User: I'm looking at a 94-residue minibinder against the ribonuclease P protein component from the Terrabacteria group. What is this target, and what does the binding site look like?
Target: MRRVVKREHRILKNEQFQNIIKNGKLTKTPLCYGYFAPNELETLRVGVAVSKKIGNAVTRNKIKRQIKAIVRPYIKTHTGDFIIVAKKEINNSSFGDLVDAIAKIFDSNGD
Starting binder: SELEEAERKFEELNKLFNEVEDLFYKVFDKVEDEEEAEEIEAMFNELANDMIVPGAAMYDPDGDPLQLLKDFGQDLDIVRSQREELLALLKKYQ

This is the structural model for those sequences.
Amino acid sequence: MRRVVKREHRILKNEQFQNIIKNGKLTKTPLCYGYFAPNELETLRVGVAVSKKIGNAVTRNKIKRQIKAIVRPYIKTHTGDFIIVAKKEINNSSFGDLVDAIAKIFDSNGD
Amino acid sequence: SELEEAERKFEELNKLFNEVEDLFYKVFDKVEDEEEAEEIEAMFNELANDMIVPGAAMYDPDGDPLQLLKDFGQDLDIVRSQREELLALLKKYQ
Repeated sequence: MRRVVKREHRILKNEQFQNIIKNGKLTKTPLCYGYFAPNELETLRVGVAVSKKIGNAVTRNKIKRQIKAIVRPYIKTHTGDFIIVAKKEINNSSFGDLVDAIAKIFDSNGD
Repeated sequence: SELEEAERKFEELNKLFNEVEDLFYKVFDKVEDEEEAEEIEAMFNELANDMIVPGAAMYDPDGDPLQLLKDFGQDLDIVRSQREELLALLKKYQ
């Protein structure tokens, strides 16, 4: 019997991630880096990276969930590939500070 | 130079991770138990997301080559450990 797998099991290939980081547009904020490249899908794809140096798995997963929640409304208004890389400073920030940082990334690109 | 050495380590890290990526797909295709498949997928997705960080650091114009060398060495150890886990799982399902 065929195993059931998520249809959009999207493990972007490492080459795709590295190409966006190398060749995409960088936006620096106090809390995170944003990398952007247009895509041919006319949809929004967002990768979120949180280094192990920032915290344990519980902390990192919390940060990833916060960023994904903030990004979700942009699905309606933006397209392209974004990679958001958390900086260490995120540990001492408010949710509102994170909202502002992510808004800077999306205000610059993809609309 | 330290930057050239960091670049070589980053290339080694990418090559090793590409091998691990290929191993993941081989193991994932063989695992029949859905709960085990989800665990393996979660493990690989965490590693794949962590691999974004070295790339961002390598191309950061403000980066410190000595810190890059240290961080990439640690990243290589992590990826090697994951490689061994996937190889063991592949043998289990052969």

Reply: It is the protein part of ribonuclease P, the RNA-containing enzyme that trims precursor tRNAs; the chain shown may be one domain of it. Everything here, structures and outcomes alike, is computed: a model scores how well each interface should hold, and no binding has been measured.

The site is strongly basic, with target residues K13, K22, K28, K52, K53, R60, K64 and K87. Among those charges lie greasy and aromatic patches: F17 and I21 on a helix, and Y33, Y35, A49 and V85 on strands. In the starting model, the binder's helix 1 meets target N14 and K13. Its helix 2 places I52 on F17, I21 and A49, A56 on Y35 and V85, and acids near K52 and R60. In the loop that follows, D60 and D62 pair with K28.

User: Start with N49R. Binder N49 sits on helix 2 and only lightly touches target V48, A49 and K64. Does the substitution compromise predicted recognition of the target?

Reply: Yes, predicted recognition is compromised, so the starting design remains the current lead. The model finds no placement of R49 it can trust, so there are no new contacts to interpret. A plausible reason is charge: arginine brings a bulky positive group towards K64 on an already basic surface.

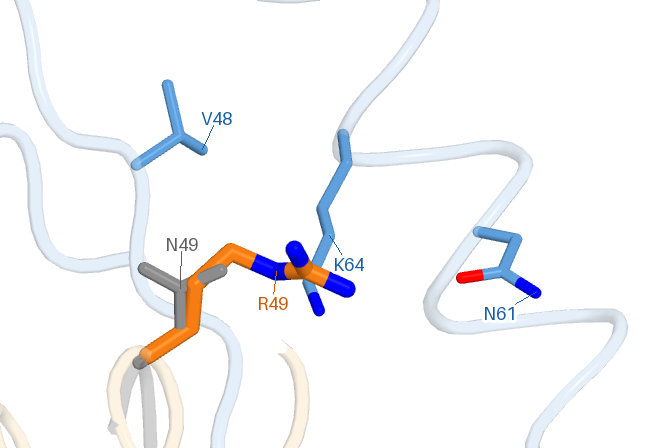
N49R in close-up, with the old side chain gray, the new one orange and target residues V48, N61 and K64 blue. Throughout, dashed lines are the polar contacts of just the one model drawn; the text goes by what most predictions agree on, which may be fewer bonds.

User: Next, Q67E on helix 3, where Q67 has no steady contact with the target. How would you characterise its impact on the predicted bound state?

Reply: The bound state is predicted to be stabilised, and Q67E becomes part of the current lead. E67 makes no steady contact either, so the contacts don't explain the gain. Longer-range attraction between an added negative charge and the basic target is a reasonable inference.

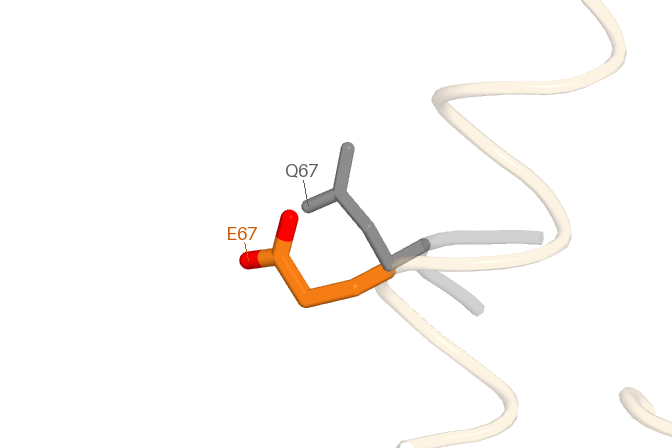
Q67E in close-up, with no target residue near enough to be drawn.

User: On that lead, take A56K. A56 is a small helix 2 residue resting against target Y35 and V85. Is predicted binding enhanced by this mutant?

Reply: No, it is essentially unaltered, and A56 stays. The binder shifts, and K56 lies against Y33, Y35 and V85. Binder D60 now hydrogen-bonds to Y35 but loses its salt bridge with K28, while D50 loses its own with K52. The likely reading is that new contacts around the tyrosines offset the lost charge pairs.

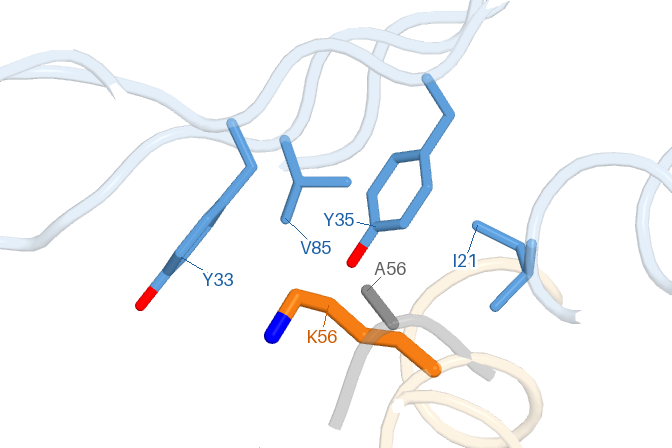
A56K in close-up, with target residues I21, Y33, Y35 and V85.

User: What about D50K? D50 is on helix 2, packed against target K52 and salt-bridged to it. Is the mutant worse at binding the target, by prediction, than the current lead?

Reply: Yes, it is predicted to be worse, and D50 is retained. K50 has no steady partner, the pose moves, and the salt bridges from D60 and D62 to K28 disappear, as does A56's packing on Y35. The simplest inference is charge reversal: a lysine facing K52 swaps attraction for repulsion.

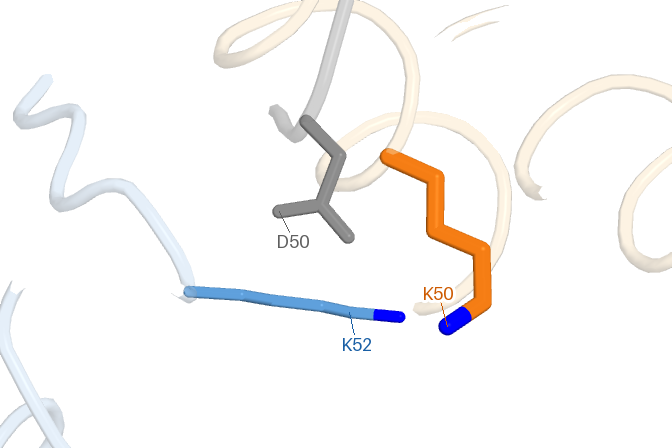
D50K in close-up, with target residue K52.

User: Then E46R, also on helix 2. In the current lead, E46 only grazes target R60. What happens to predicted affinity when this substitution is introduced?

Reply: Predicted affinity falls, so E46 stays. R46 finds no steady contact. Elsewhere, D50 loses K52, D60 loses K28 and A56 no longer packs on Y35. Even a loosely placed acid probably helps beside R60, whereas an arginine there would be repelled.

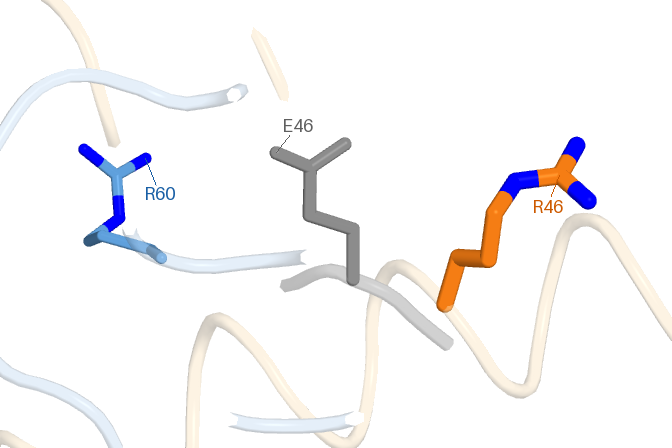
E46R in close-up, with target residue R60.

User: Y59F is subtler, removing one hydroxyl. Y59, near the end of helix 2, packs on target I21 and K22. Does the change compromise predicted recognition?

Reply: Yes, it is compromised in the prediction, and Y59 is kept. F59 still packs on K22 but no longer on I21. Binder E67 and D75 gain salt bridges with K53 and K52, while D50 and D60 lose theirs with K52 and K28. The ring survives, so the lost polar hydroxyl may matter, though no hydrogen bond from it is seen in the lead.

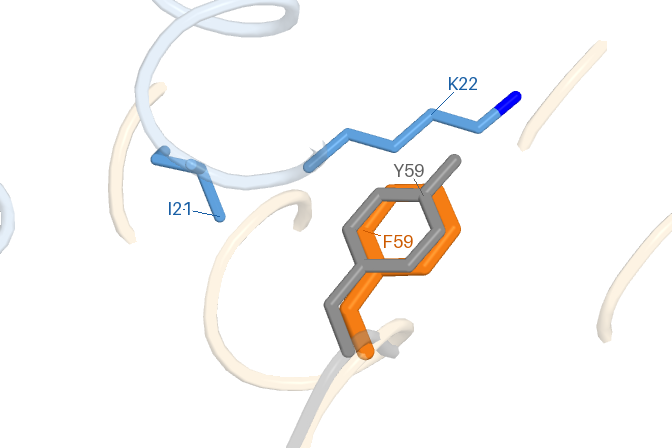
Y59F in close-up, with target residues I21 and K22.

User: Now E41D, which shortens an acid on helix 2. E41 has only a faint contact with target V5. How would you characterise its effect on the predicted bound state?

Reply: The bound state is predicted to be unaltered, and the lead does not change. D41 has an equally faint contact, now with R7. The charge is preserved and the position is marginal, which probably explains the indifference.

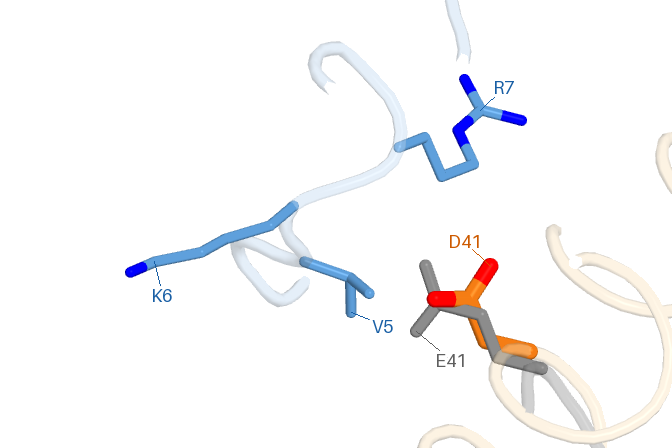
E41D in close-up, with target residues V5, K6 and R7.

User: Back to position 50, this time with D50R. The aspartate still packs on target K52 and pairs with it. Is predicted binding enhanced by the arginine?

Reply: No, it is predicted to be diminished, and D50 remains. The pose shifts, R50 ends up near target R60, a like charge, and D60 loses its bridge to K28. As with D50K, the likely problem is a positive side chain where the target is already positive.

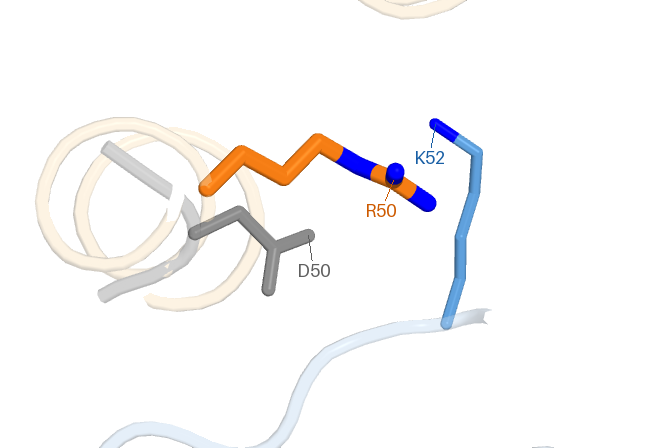
D50R in close-up, with target residue K52.

User: Moving to helix 1: E21R. The side chain of E21 packs on target K13 and hydrogen-bonds to the backbone of target N14. Is the mutant worse, by prediction, than the current lead?

Reply: Yes, it is predicted to be far worse, and E21 stays. No reliable pose emerges, so what R21 would touch is unknown. The likely cause is the loss of an acid beside K13, with a positive charge put in its place.

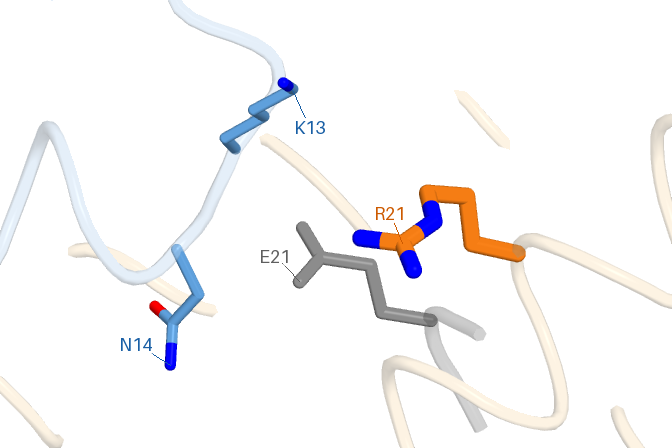
E21R in close-up, with target residues K13 and N14.

User: N14S is on the same helix. Here binder N14 hydrogen-bonds to the target's own N14. What happens to predicted affinity with the serine?

Reply: Predicted affinity falls sharply, and the binder keeps N14. Again the model gives no trustworthy pose. Serine is polar but shorter and has no amide group, so it probably cannot replace the asparagine's hydrogen bond.

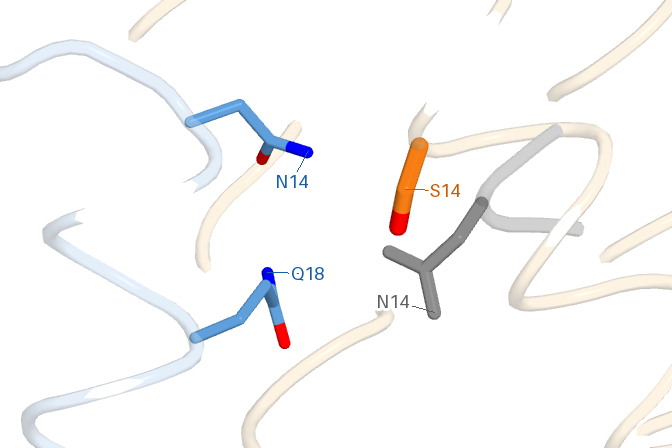
N14S in close-up, with target residues N14 and Q18.

User: D62K next. D62, in the loop after helix 2, forms a salt bridge with target K28. Does the substitution compromise predicted recognition?

Reply: Yes, predicted recognition is compromised, and D62 stays. K62 has no steady contact, D60 also loses K28, and binder F10 comes away from target Q18. A lysine near K28 most likely repels it, weakening the neighbouring D60 pair too.

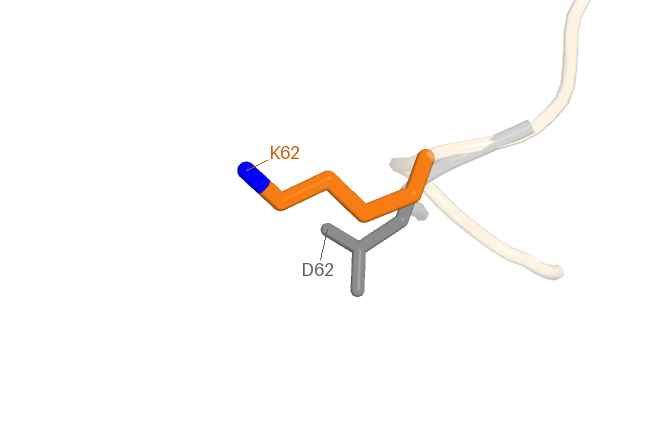
D62K in close-up, with no target residue near enough to be drawn.

User: Position 56 again, now A56Y. The alanine packs on target Y35 and V85. How would you characterise the impact of a large aromatic there on the predicted bound state?

Reply: The bound state is predicted to be destabilised, and A56 stays. The pose shifts and Y56 packs on Y33 and V85. D60 gains a hydrogen bond to Y35 and D75 a salt bridge with K52, but D50 and D60 lose their salt bridges. Tyrosine's bulk may fit poorly, yet A56K loses the same two bridges at no predicted cost, so the contacts don't settle the difference.

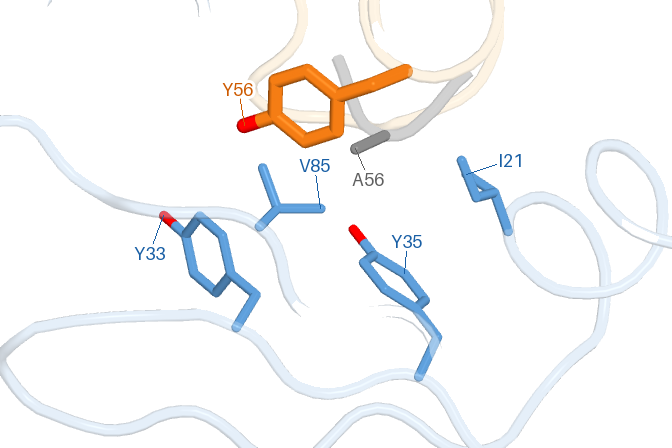
A56Y in close-up, with target residues I21, Y33, Y35 and V85.

User: D33E lengthens an acid in the loop between helices 1 and 2. D33 has no steady target contact. Is predicted binding enhanced?

Reply: No, it is predicted to be diminished, and D33 stays. E33 touches nothing steadily either, but the D50–K52 and D60–K28 salt bridges vanish. Charge is unchanged, so the longer side chain may disturb the loop; the contacts don't show how.

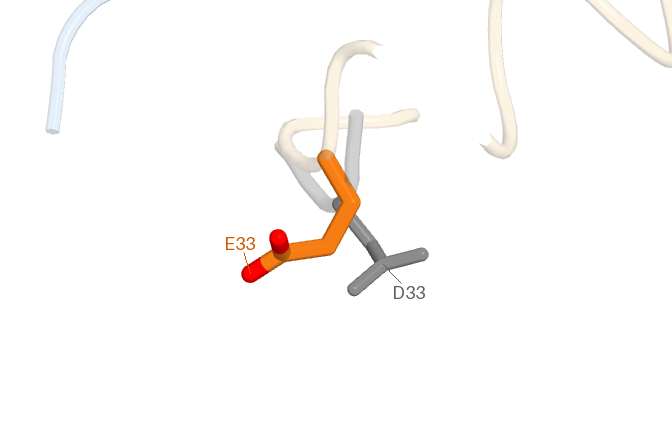
D33E in close-up, with no target residue near enough to be drawn.

User: R83Q is on helix 4, where R83 has no steady contact with the target. Is this mutant worse, by prediction, than the current lead?

Reply: No, it is predicted to be far better, and R83Q joins Q67E in the current lead. Q83 makes no steady contact. Binder N49 gains a hydrogen bond to K64, and K70's backbone gains one to K53, though D62 loses K28 and V53 loses S51. Removing a positive charge from a binder that faces a basic target probably eases long-range repulsion.

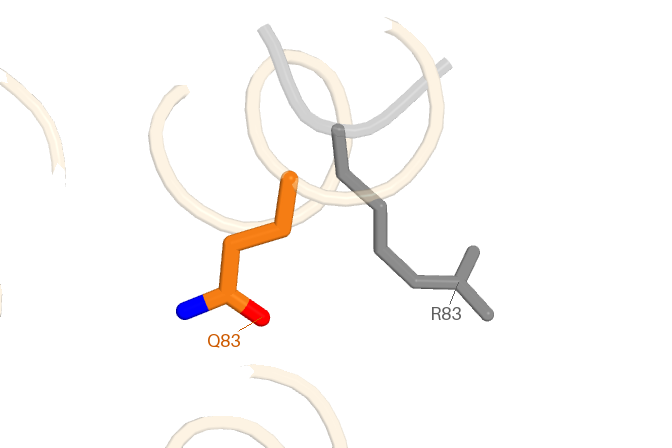
R83Q in close-up, with no target residue near enough to be drawn.

User: With both changes in place, consider L90I, also on helix 4 and also without a steady target contact. What happens to predicted affinity?

Reply: Predicted affinity holds steady, and L90 stays. I90 has no steady contact, though binder D22 gains a salt bridge with target K13. The swap exchanges similar greasy side chains away from the interface, so little change is unsurprising.

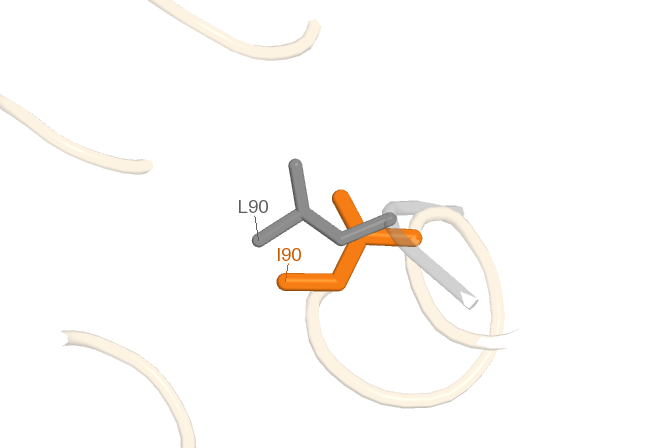
L90I in close-up, with no target residue near enough to be drawn.

User: Q74M is in the loop after helix 3, where Q74 lightly touches target K52. Does it compromise predicted recognition?

Reply: No, predicted recognition improves, and Q74M is carried forward. M74's own contact with K52 is just as light. New contacts appear elsewhere: F72 packs on S51, A37 packs on R3, and V31's backbone hydrogen-bonds to R3. Methionine's greasier side chain may suit this spot, but its direct contacts don't account for the gain.

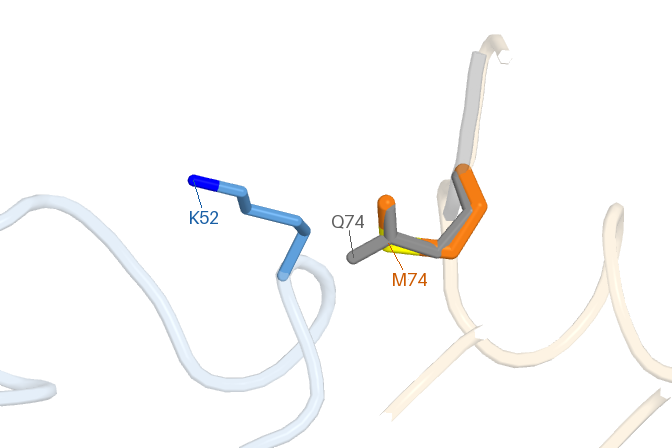
Q74M in close-up, with target residue K52.

User: And P54I, on helix 2, where P54 has no steady target contact? How would you characterise its impact on the predicted bound state?

Reply: The bound state is predicted to be stabilised, and P54I is carried forward. I54 has no steady contact, but F10 packs on Q18, Y25 on I11 and M74 on K52, while K70 loses its bond to K53. Proline fits awkwardly within helices, so isoleucine may steady helix 2; that is an inference.

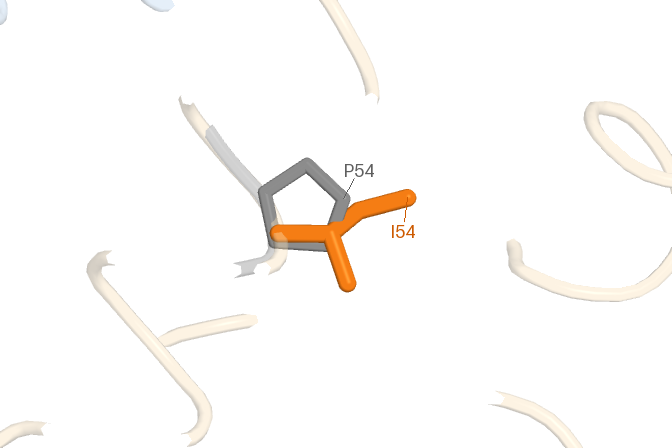
P54I in close-up, with no target residue near enough to be drawn.

User: Which design is the overall best, then, and what does it teach about this target?

Reply: The best is the lead carrying Q67E + R83Q + Q74M + P54I, predicted to be far better than the start, with a confidently modelled interface.
Final binder: SELEEAERKFEELNKLFNEVEDLFYKVFDKVEDEEEAEEIEAMFNELANDMIVIGAAMYDPDGDPLELLKDFGMDLDIVRSQQEELLALLKKYQ

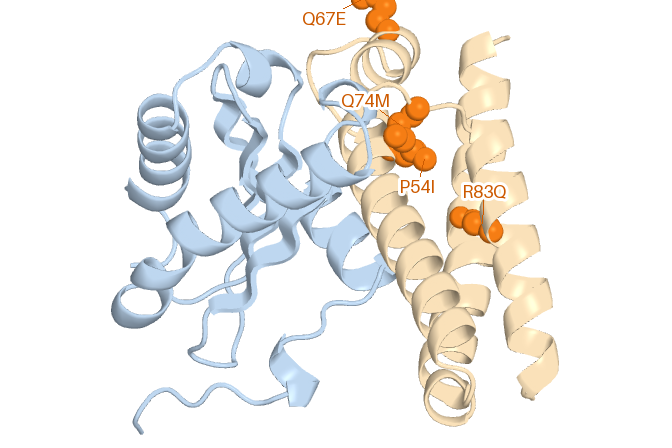
The whole final complex, with the target pale blue, the binder pale orange and the side chains that differ from the start shown as orange spheres.

User: So what does this target want from a binder?

Reply: Above all, the predictions favor acids facing its basic surface. In the final model, E46 pairs with target K52 and R60, D50 with K52, and D60 with K28, while E21 packs on K13 and hydrogen-bonds to the backbone of N14. Reversing the charge at 21, 46, 50 or 62 is predicted to hurt, most severely at 21. D62 is a softer case, because its salt bridge is absent from the final model.

Binder position 14 wants asparagine, to hydrogen-bond with target N14; serine is predicted to be far worse. Position 49 also favors asparagine over arginine, and in the final model N49 hydrogen-bonds to K64 and the backbone of V50.

Between the charges, the site takes greasy and aromatic side chains. I52 covers F17, I21 and A49, though no substitution tests it. Y59 packs on I21 and K22, and is favored over phenylalanine. Position 56, against Y35, tolerates alanine or lysine but not tyrosine, so large aromatics are best avoided there.

Residues away from the interface count too. Q67E and R83Q both make the binder more negative and both are predicted to help, which fits a basic target, although neither touches it steadily. Q74M and P54I also help, for reasons the contacts leave open. What to avoid is added positive charge near K13, K28, K52, R60 and K64.